Antibody Fv variants against a YozE family protein

The target was a YozE family protein from Bacillota, with the sequence: MSNINFKTWLIEASKDNDKFIKLLKLMETDSNFPEDDGKDSILIYLRVKNAGPEIMAAFEEAWEEYTKSK

The starting Fv, its heavy (H:) and light (L:) chains each numbered sequentially, was: VH: QVQLKESGPGLVAPSQSLSITCTVSGFSITSKVLNWVRQPPEKGLEWLGMIPNPKMKFYNSALKSRLSITKDNSKSQVFLKMNSLQTDDTARYYCAMLTNDISIGYWGQGTLVTVSA VL: NIMMTQSPSSLAVSAGEKVTMSCKSSQSLLHEGDGKNLLAWYQQKPGQSPKLLIYWASTRYSGVPDRFTGSGSGTDFTLTINSVQTEDLAVYYCHQDGAVRTFGGGTKLEIK

Computed backbone of the complex, before any changes:
């Protein structure tokens, strides 16, 4: 069984819809976006980037869907 | 359950370097963030740093030039290195892990480091 | 760095009394992206490691008695112990949960 990380999962989850589009664009445009499978690291990153309500809400929803898919 | 244990040198001479190892048991640290905090005798808590990932390193600004934090996920260990020790670096050094809400929630017992000639 | 100022530095009360202590930050701790005040409170009993009491300014950590109440937002925060117990003898620290983190200087609570 392969464990995909959140970044890889988000790319695949976003192929059919736009609900995570701002989060995906941030992730794609910043090579410093965390590559590990850690919510802590991503939350700290988003706070450092001063992410707004839309990105924060998208992250919480995406993370919940990601953890359910594992 | 989750246990954090610091292991350090006890006594260090001035101008030397400090190395402390934090070993975590009962939990995987691969996706977790550990912090270092110190407390001089009879004084308050001083946050030292954390590294959420290799590209994000945060250190106490006053100590930044002397600090290095590294992590070995395969050994469940986090390391603190501090250079150029002086007597006022005498303190109990704690490692501590963030909760899922990214507040410091799990603390080791700390290890006393005394800097003395 | 965000400066965290606690007051008073110490106080003594009788068991059963209500205690309040203040924590002020030099910058707002409100993260507008998620609406959370990134402020935590810690209890350190003599000879022990600190323990998390409150996070997000007002949310009690698991296992913390409901006599401990956190309040405030922005730059002004309060920890309240509604009916102090003898086991509450400790130093209480506030802590901001930003990237570069900071503890306050602590408030020592003694029981008469």
């Amino acid at each position: 069984m392969s464990n995909i990380n959140f970044k890889t999962w988000l790319i695949e989850a976003s192929k059919d819809n736009d609900k995570f589009i701002k989060l995906l664009k941030l992730m794609e445009t910043d090579s410093n976006f965390p590559e590990d499978d850690g919510k802590d690291s991503i939350l700290i990153y988003l706070r450092v980037k001063n992410a707004g309500p839309e990105i924060m809400a998208a992250f919480e929803e995406a993370w919940e869907e990601y953890t359910k898919s594992k | 359950q989750v246990q954090l244990k610091e292991s350090g040198p006890g006594l260090v001479a001035p101008s030397q370097s400090l190395s402390i190892t934090c070993t975590v048991s009962g939990f995987s640290i691969t996706s977790k963030v550990l912090n270092w905090v110190r407390q001089p005798p009879e004084k308050g808590l001083e946050w030292l740093g954390m590294i959420p990932n290799p590209k994000m390193k945060f250190y106490n600004s006053a100590l930044k030039s002397r600090l290095s934090i590294t992590k070995d996920n395969s050994k469940s260990q986090v390391f603190l290195k501090m250079n150029s020790l002086q007597t006022d670096d005498t303190a109990r050094y704690y490692c501590a892990m963030l909760t899922n809400d990214i507040s410091i929630g799990y603390w080791g017992q700390g290890t006393l480091v005394t800097v003395s000639a | 760095n965000i400066m965290m100022t606690q007051s008073p530095s110490s106080l003594a009360v009788s068991a059963g009394e209500k205690v309040t202590m203040s924590c002020k930050s030099s910058q707002s701790l409100l993260h507008e992206g998620d609406g959370k005040n990134l402020l935590a409170w810690y209890q350190q009993k003599p000879g022990q490691s600190p323990k998390l009491l409150i996070y997000w300014a007002s949310t009690r950590y698991s296992g913390v008695p409901d006599r401990f109440t956190g309040s405030g937002s922005g730059t002004d925060f309060t920890l309240t112990i509604n009916s102090v117990q003898t086991e509450d003898l400790a130093v209480y620290y506030c802590h901001q949960d930003g990237a570069v983190r900071t503890f306050g200087g602590g408030t020592k609570l003694e029981i008469k």

All structures and binding effects here were model predictions, and experiments might show otherwise.

The first variant had glycine in place of H:Ile102, aspartate in place of L:Gly33 and glutamate in place of L:Asp34. The isoleucine had rested against Asp40, Leu43 and Arg47 of the target, whose residues take no prefix. L:Gly33 had grazed Ala51, Gly52, Pro53 and Met56, and L:Asp34 had touched Met56 and formed a salt bridge with Arg47. The variant was predicted to bind far more weakly than the starting design, which remained the reference. No reliable pose emerged, so the cause was unclear.

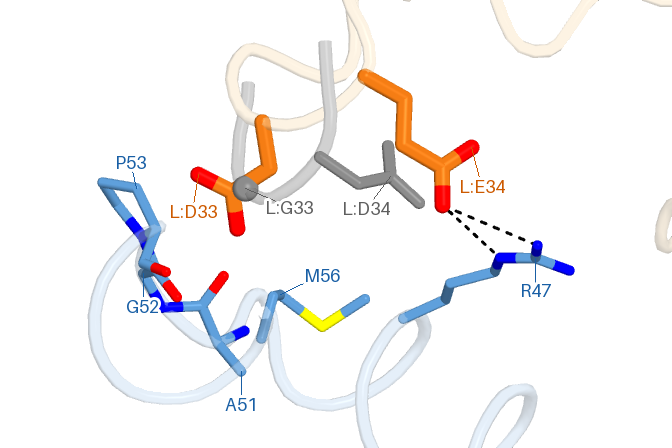
Aspartate in place of L:Gly33 and glutamate in place of L:Asp34, with old side chains gray, new ones orange, and target Arg47, Pro53 and Met56 blue. Throughout, dashed lines are the polar contacts of just the one model drawn; only those that persist from model to model count as bonds in the text.

Next came glutamate in place of H:Thr30, glycine in place of H:Ser31 and phenylalanine in place of L:His31. The heavy-chain pair had brushed the acidic stretch from Asp36 to Asp40, while the histidine had lain against Arg47 and Met56. The combination was likely an improvement and became the reference. Phenylalanine kept the histidine's partners and H:Ile102 reached Ile44, although L:Asp34 lost its contacts and L:Arg101 approached the similarly charged Arg47. A less polar ring may have suited Met56, but no mutation could be credited alone.

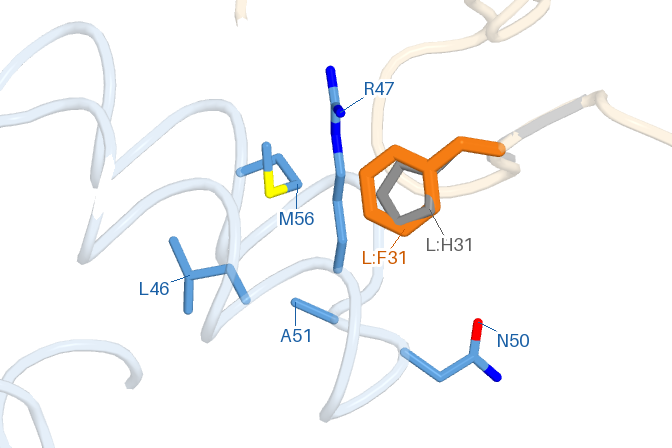
Phenylalanine in place of L:His31, with target Arg47, Asn50 and Met56.

Aspartate in place of L:Glu32 was combined with histidine in place of L:Gly33 and isoleucine in place of L:Leu38. The glutamate and glycine had skimmed Pro53, and the leucine had pressed on Arg47. There was reason to expect much weaker binding. The complex could not be modelled with confidence, leaving the loss unexplained.

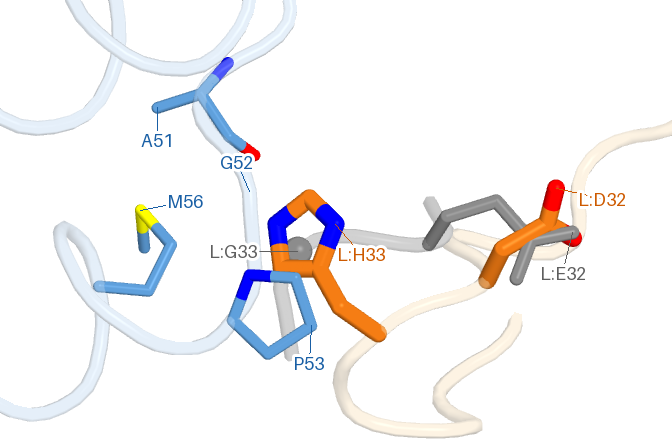
Histidine in place of L:Gly33 and aspartate in place of L:Glu32, overlaid on the earlier pose near target Pro53 and Met56.

Leucine was then tried alone in place of L:Gly33, which had only lightly met Ala51, Gly52, Pro53 and Met56. This mutation was predicted to strongly disfavor complex formation. No dependable pose was found, but the single change suggested that this spot in CDR-L1 needed glycine's small size or backbone freedom.

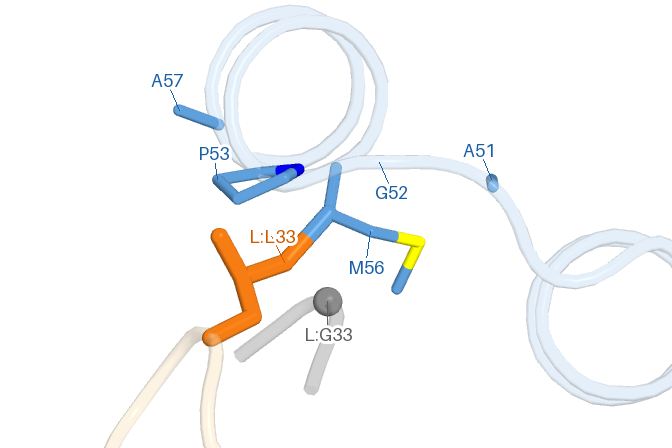
Leucine in place of L:Gly33, with target Ala51, Pro53 and Met56.

Another variant carried asparagine in place of H:Glu30, glutamine in place of H:Lys55 and valine in place of L:Gly33. The glutamate had grazed Asp36 and the glycine Pro53, while the lysine had touched Asn32 and hydrogen-bonded to the backbone of target Ser31. Computed binding was far weaker than for the reference. There was no trustworthy pose, although the leucine result made valine a plausible cause.

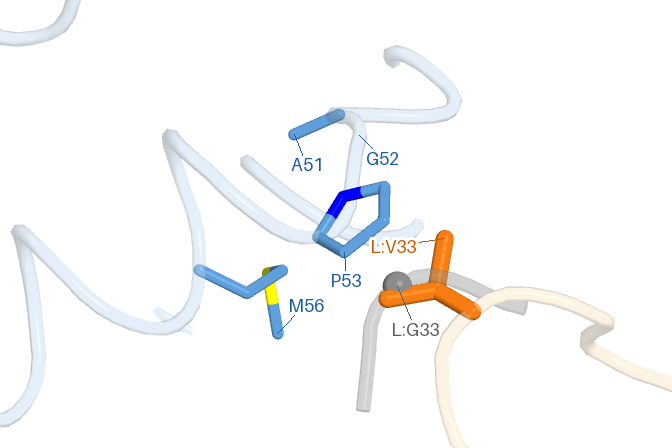
Valine in place of L:Gly33, with target Gly52, Pro53 and Met56.

In CDR-H3, glycine went in place of H:Asp101, which had scarcely reached Arg47, and threonine in place of H:Ile102, which had contacted Asp40, Leu43, Ile44 and Arg47. The pair was likely an improvement and was carried forward. The glycine backbone hydrogen-bonded to Asp40 and Arg47, and threonine to Arg47. Elsewhere, H:Glu30 bonded to the Asp37 backbone and H:Lys55 lost its contacts. Removing a carboxylate near Asp40 and shrinking the loop's side chains may have let it approach the helix's polar groups.

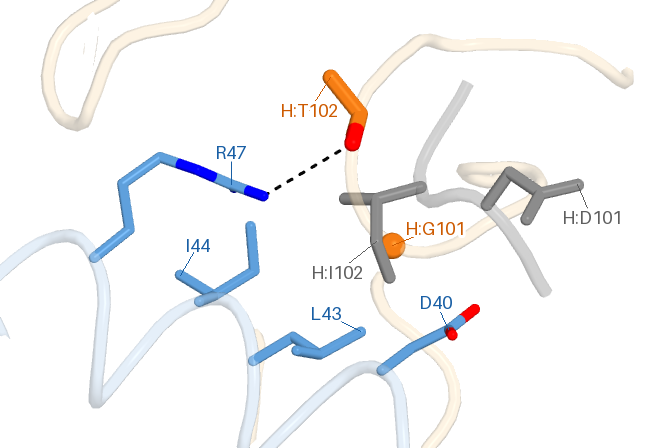
Glycine in place of H:Asp101 and threonine in place of H:Ile102, with target Asp40, Leu43, Ile44 and Arg47.

Tyrosine was put in place of both H:Leu98, which had packed against Ile44, and L:Gly33, at the margin of Pro53. There was reason to expect this to make binding much weaker. H:Tyr98 still met Ile44, while L:Tyr33 spread from Asn50 to Pro53 and L:Phe31 lost Asn50. The added contact may have come at the expense of the light-chain loop's fit.

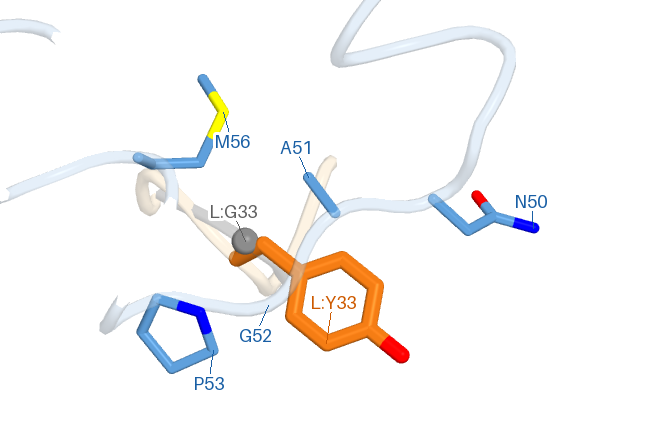
Tyrosine in place of L:Gly33, with target Asn50, Ala51, Gly52 and Pro53.

The next mutation was aspartate in place of H:Asn53, which had touched Pro34 and Asp36 and hydrogen-bonded to Ser41. It likely favored complex formation, and this variant became the reference. Aspartate lay against Pro34 and Glu35 and bonded to the backbone of Glu35 and Asp36. H:Gly31 gained a bond to Ser41, H:Pro54 met Asp36, and H:Lys55 recovered its bond to target Ser31. A carboxylate readily accepts hydrogen bonds from backbone amides, which apparently outweighed repulsion from the acidic side chains nearby.

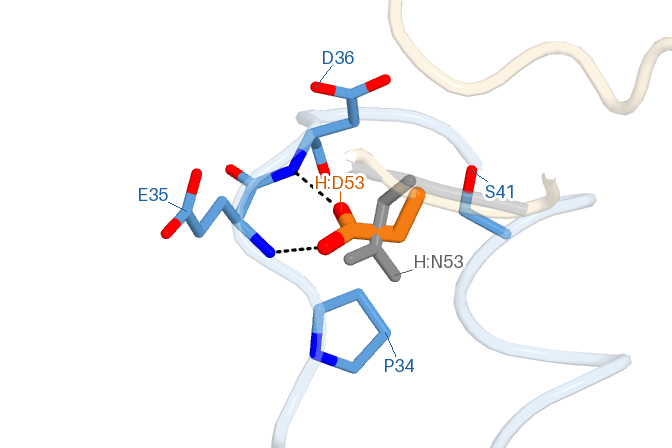
Aspartate in place of H:Asn53, with target Pro34, Glu35, Asp36 and Ser41.

Arginine was evaluated in place of H:Pro52, which had rested on Ile44 and bonded through its backbone to Ser41. This variant was predicted to bind far more weakly than the reference. Arginine touched Pro34, bonded to Ser41 and formed a salt bridge with Asp36, but it left Ile44, and H:Glu30 lost Asp36 and Asp37. The salt bridge seemingly could not repay the disturbed fit.

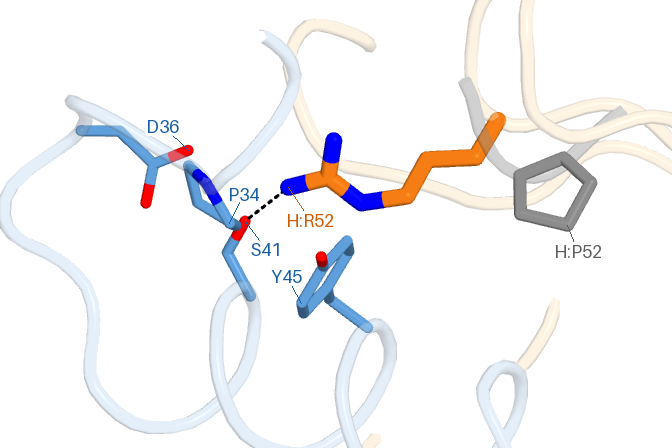
Arginine in place of H:Pro52, with the old binder overlaid on the new pose near target Pro34, Asp36 and Ser41.

Methionine in place of H:Phe58 came with glutamine in place of H:Thr102 and glutamate in place of L:Gly33. The old residues had respectively covered Val48, bonded to Arg47 and brushed Pro53. The set was likely a large setback. Methionine kept Val48, glutamate met Gly52 and Pro53, and glutamine bonded to Asp40, while H:Gly101 lost its backbone bonds. Disruption of the CDR-H3 bonding may have contributed, as may the loss of the light-chain glycine.

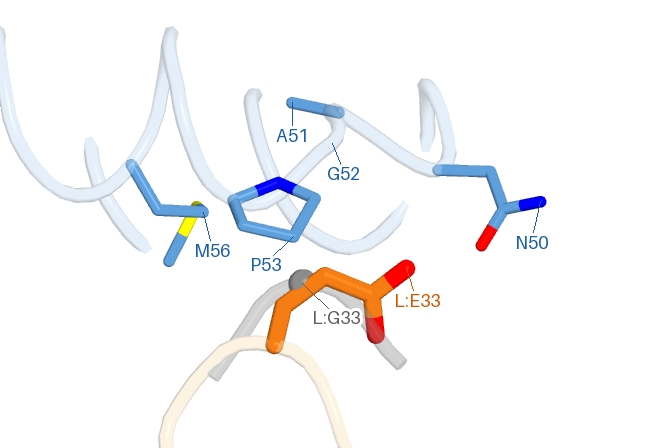
Glutamate in place of L:Gly33, with target Gly52, Pro53 and Met56.

A further variant had leucine in place of H:Val33, arginine in place of H:Pro54 and alanine in place of L:Phe31. Valine had contacted Asp40, proline Asp36, and phenylalanine Arg47, Asn50 and Met56. There was reason to expect far weaker binding. Leucine added Ser41 and Ile44, and arginine paired with Asp36, but alanine hardly reached Arg47, H:Leu98 left Ile44 and H:Gly101 lost its Arg47 bond. Poorer enclosure of Arg47 was one possible cause.

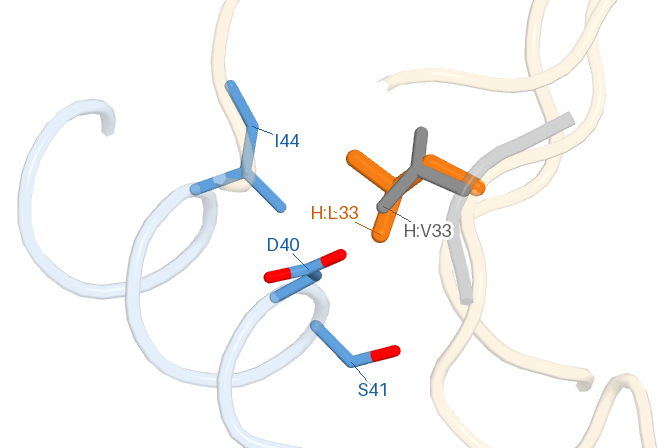
Leucine in place of H:Val33, with target Asp40, Ser41 and Ile44.

Glutamate was tried in place of H:Asp53, which had bonded to the backbone of Glu35 and Asp36. This likely left complex formation about unchanged, and aspartate was retained. Glutamate kept the Glu35 bond. H:Gly31 and H:Pro52 lost backbone bonds to Ser41, while H:Met50 gained contact with Ile44. The longer acid seemed to trade hydrogen bonding for packing at little net cost.

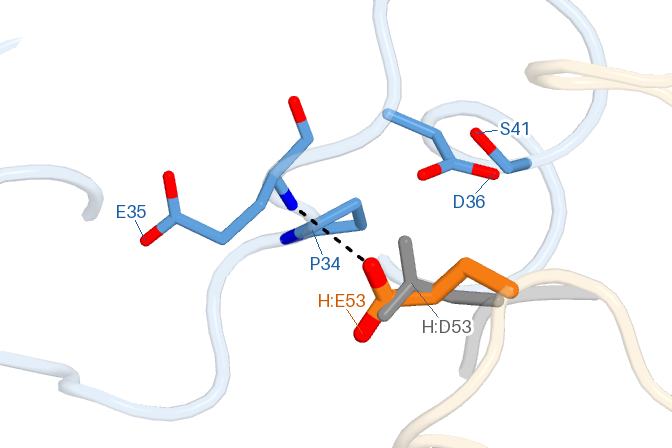
Glutamate in place of H:Asp53, with target Pro34, Glu35 and Asp36.

Tryptophan was evaluated in place of H:Pro52, the neighbor of Ser41 and Ile44. Modelled binding was much weaker than for the reference. Tryptophan engaged both residues, but H:Glu30 lost its bond to Asp37, H:Gly31 its bond to the Ser41 backbone, and H:Asp53 its contact with Pro34. As with arginine, a large residue in place of the compact proline probably displaced its neighbors.

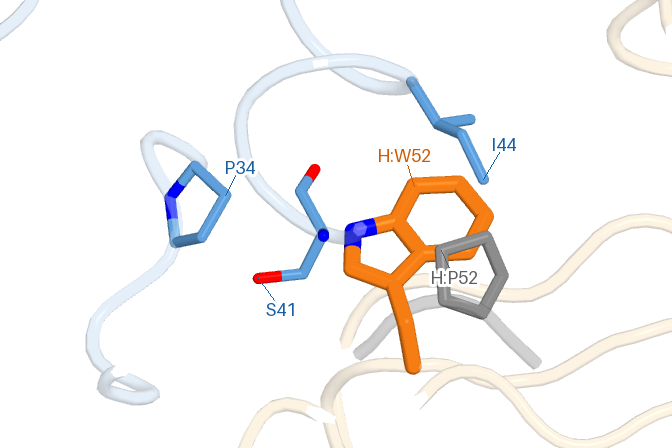
Tryptophan in place of H:Pro52, with target Pro34, Ser41 and Ile44.

Tyrosine in place of H:Gly101 was paired with glutamine in place of L:Phe31. Glycine had bonded to Asp40 and Arg47, and phenylalanine had spanned Arg47, Asn50 and Met56. The pair was likely a severe setback. Tyrosine merely grazed Asp40, and glutamine retained only Arg47. The lost backbone bonds and aromatic packing could both have mattered.

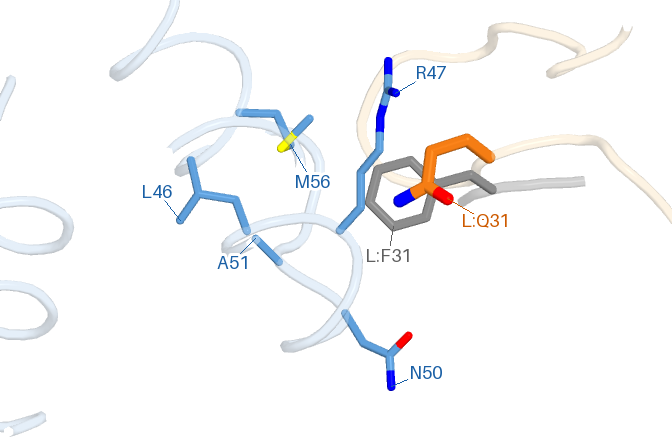
Glutamine in place of L:Phe31, with target Arg47, Asn50 and Met56.

In CDR-L3, threonine went in place of L:Ala99, which had just reached Val48. There was reason to expect neither stronger nor weaker binding, and alanine stayed. Threonine packed more closely on Val48, perhaps too small a gain to matter.

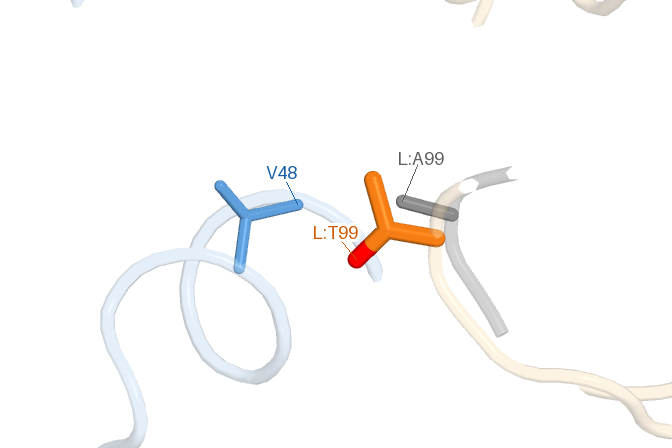
Threonine in place of L:Ala99, with target Val48.

Aspartate was tried alone in place of L:Gly33, still in light contact with Ala51, Gly52, Pro53 and Met56. It likely disfavored complex formation. Aspartate bonded to the Gly52 backbone and pressed on Pro53 and Met56, but L:Phe31 lost Asn50 and Met56. The new side chain appeared to compete with the ring for that surface.

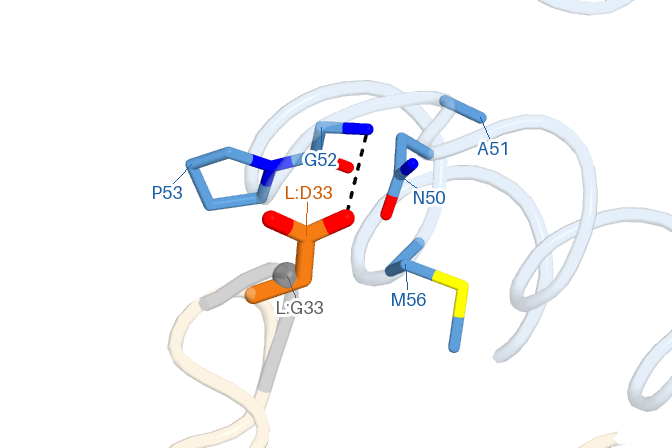
Aspartate in place of L:Gly33, with target Asn50, Gly52, Pro53 and Met56.

Glycine in place of H:Phe58 was evaluated with tryptophan in place of L:Phe31 and arginine in place of L:Gly33. H:Phe58 had covered Val48, L:Phe31 had met Arg47, Asn50 and Met56, and L:Gly33 had skimmed Pro53. This variant was predicted to bind far more weakly. Without a credible pose, the effects could not be traced to contacts.

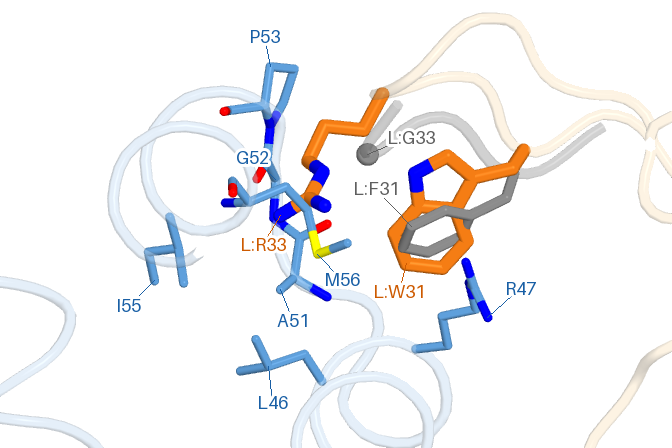
Tryptophan in place of L:Phe31 and arginine in place of L:Gly33, overlaid on the earlier pose near target Arg47, Pro53 and Met56.

Serine in place of H:Gly31 and isoleucine in place of H:Thr102 restored two starting residues. The glycine backbone had bonded to Asp36 and Ser41, and threonine to Arg47. The reversal was likely a setback. Serine bonded only to Asp36, isoleucine touched Arg47 without a hydrogen bond, and H:Glu30 lost Asp36 and Asp37. The missing polar contacts offered a probable explanation.

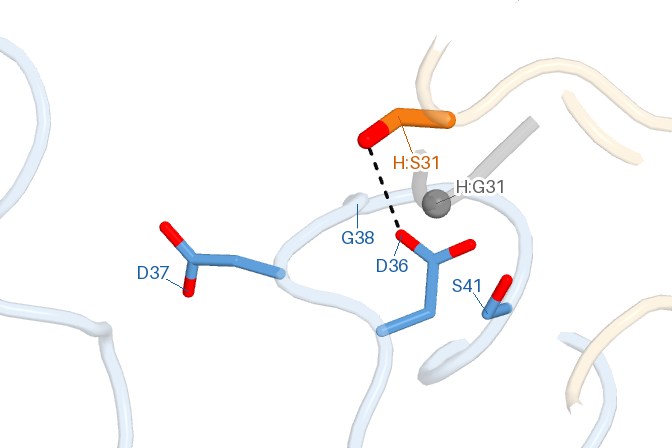
Serine in place of H:Gly31, with target Asp36, Asp37 and Ser41.

The best design therefore carried H:Glu30, H:Gly31, H:Asp53, H:Gly101, H:Thr102 and L:Phe31. It was predicted to bind far better than the starting Fv, with a confidently modelled interface, and had the sequence: VH: QVQLKESGPGLVAPSQSLSITCTVSGFSIEGKVLNWVRQPPEKGLEWLGMIPDPKMKFYNSALKSRLSITKDNSKSQVFLKMNSLQTDDTARYYCAMLTNGTSIGYWGQGTLVTVSA VL: NIMMTQSPSSLAVSAGEKVTMSCKSSQSLLFEGDGKNLLAWYQQKPGQSPKLLIYWASTRYSGVPDRFTGSGSGTDFTLTINSVQTEDLAVYYCHQDGAVRTFGGGTKLEIK

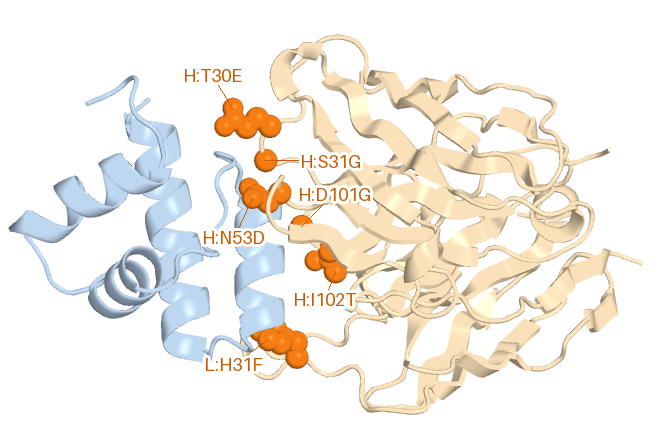
The final complex, with the target pale blue, the binder pale orange and side chains that differ from the start as orange spheres.

Along the target's acidic loop and the adjoining helix, the predictions favored compact residues and hydrogen bonds involving backbone: H:Gly31 and H:Pro52 at Ser41, and aspartate or glutamate at H:53 against the loop's main chain. Framework residues H:Lys71 and H:Asn73 supplied partners for Asp36. At Asp40 and Arg47, they favored H:Gly101 together with the small, polar H:Thr102. Nonpolar side chains covered the rest, with H:Leu98 on Ile44, H:Met56 on Tyr45, H:Phe58 on Val48 and L:Phe31 across Arg47, Asn50 and target Met56.

The predictions disfavored bulky residues at H:52 and every variant that replaced L:Gly33. Variants that gave up L:Phe31, H:Gly101 or H:Thr102 also fared poorly, though always alongside other mutations. Neither variant that added an arginine opposite Asp36 helped, and new contacts were generally a poor trade when they unseated established ones.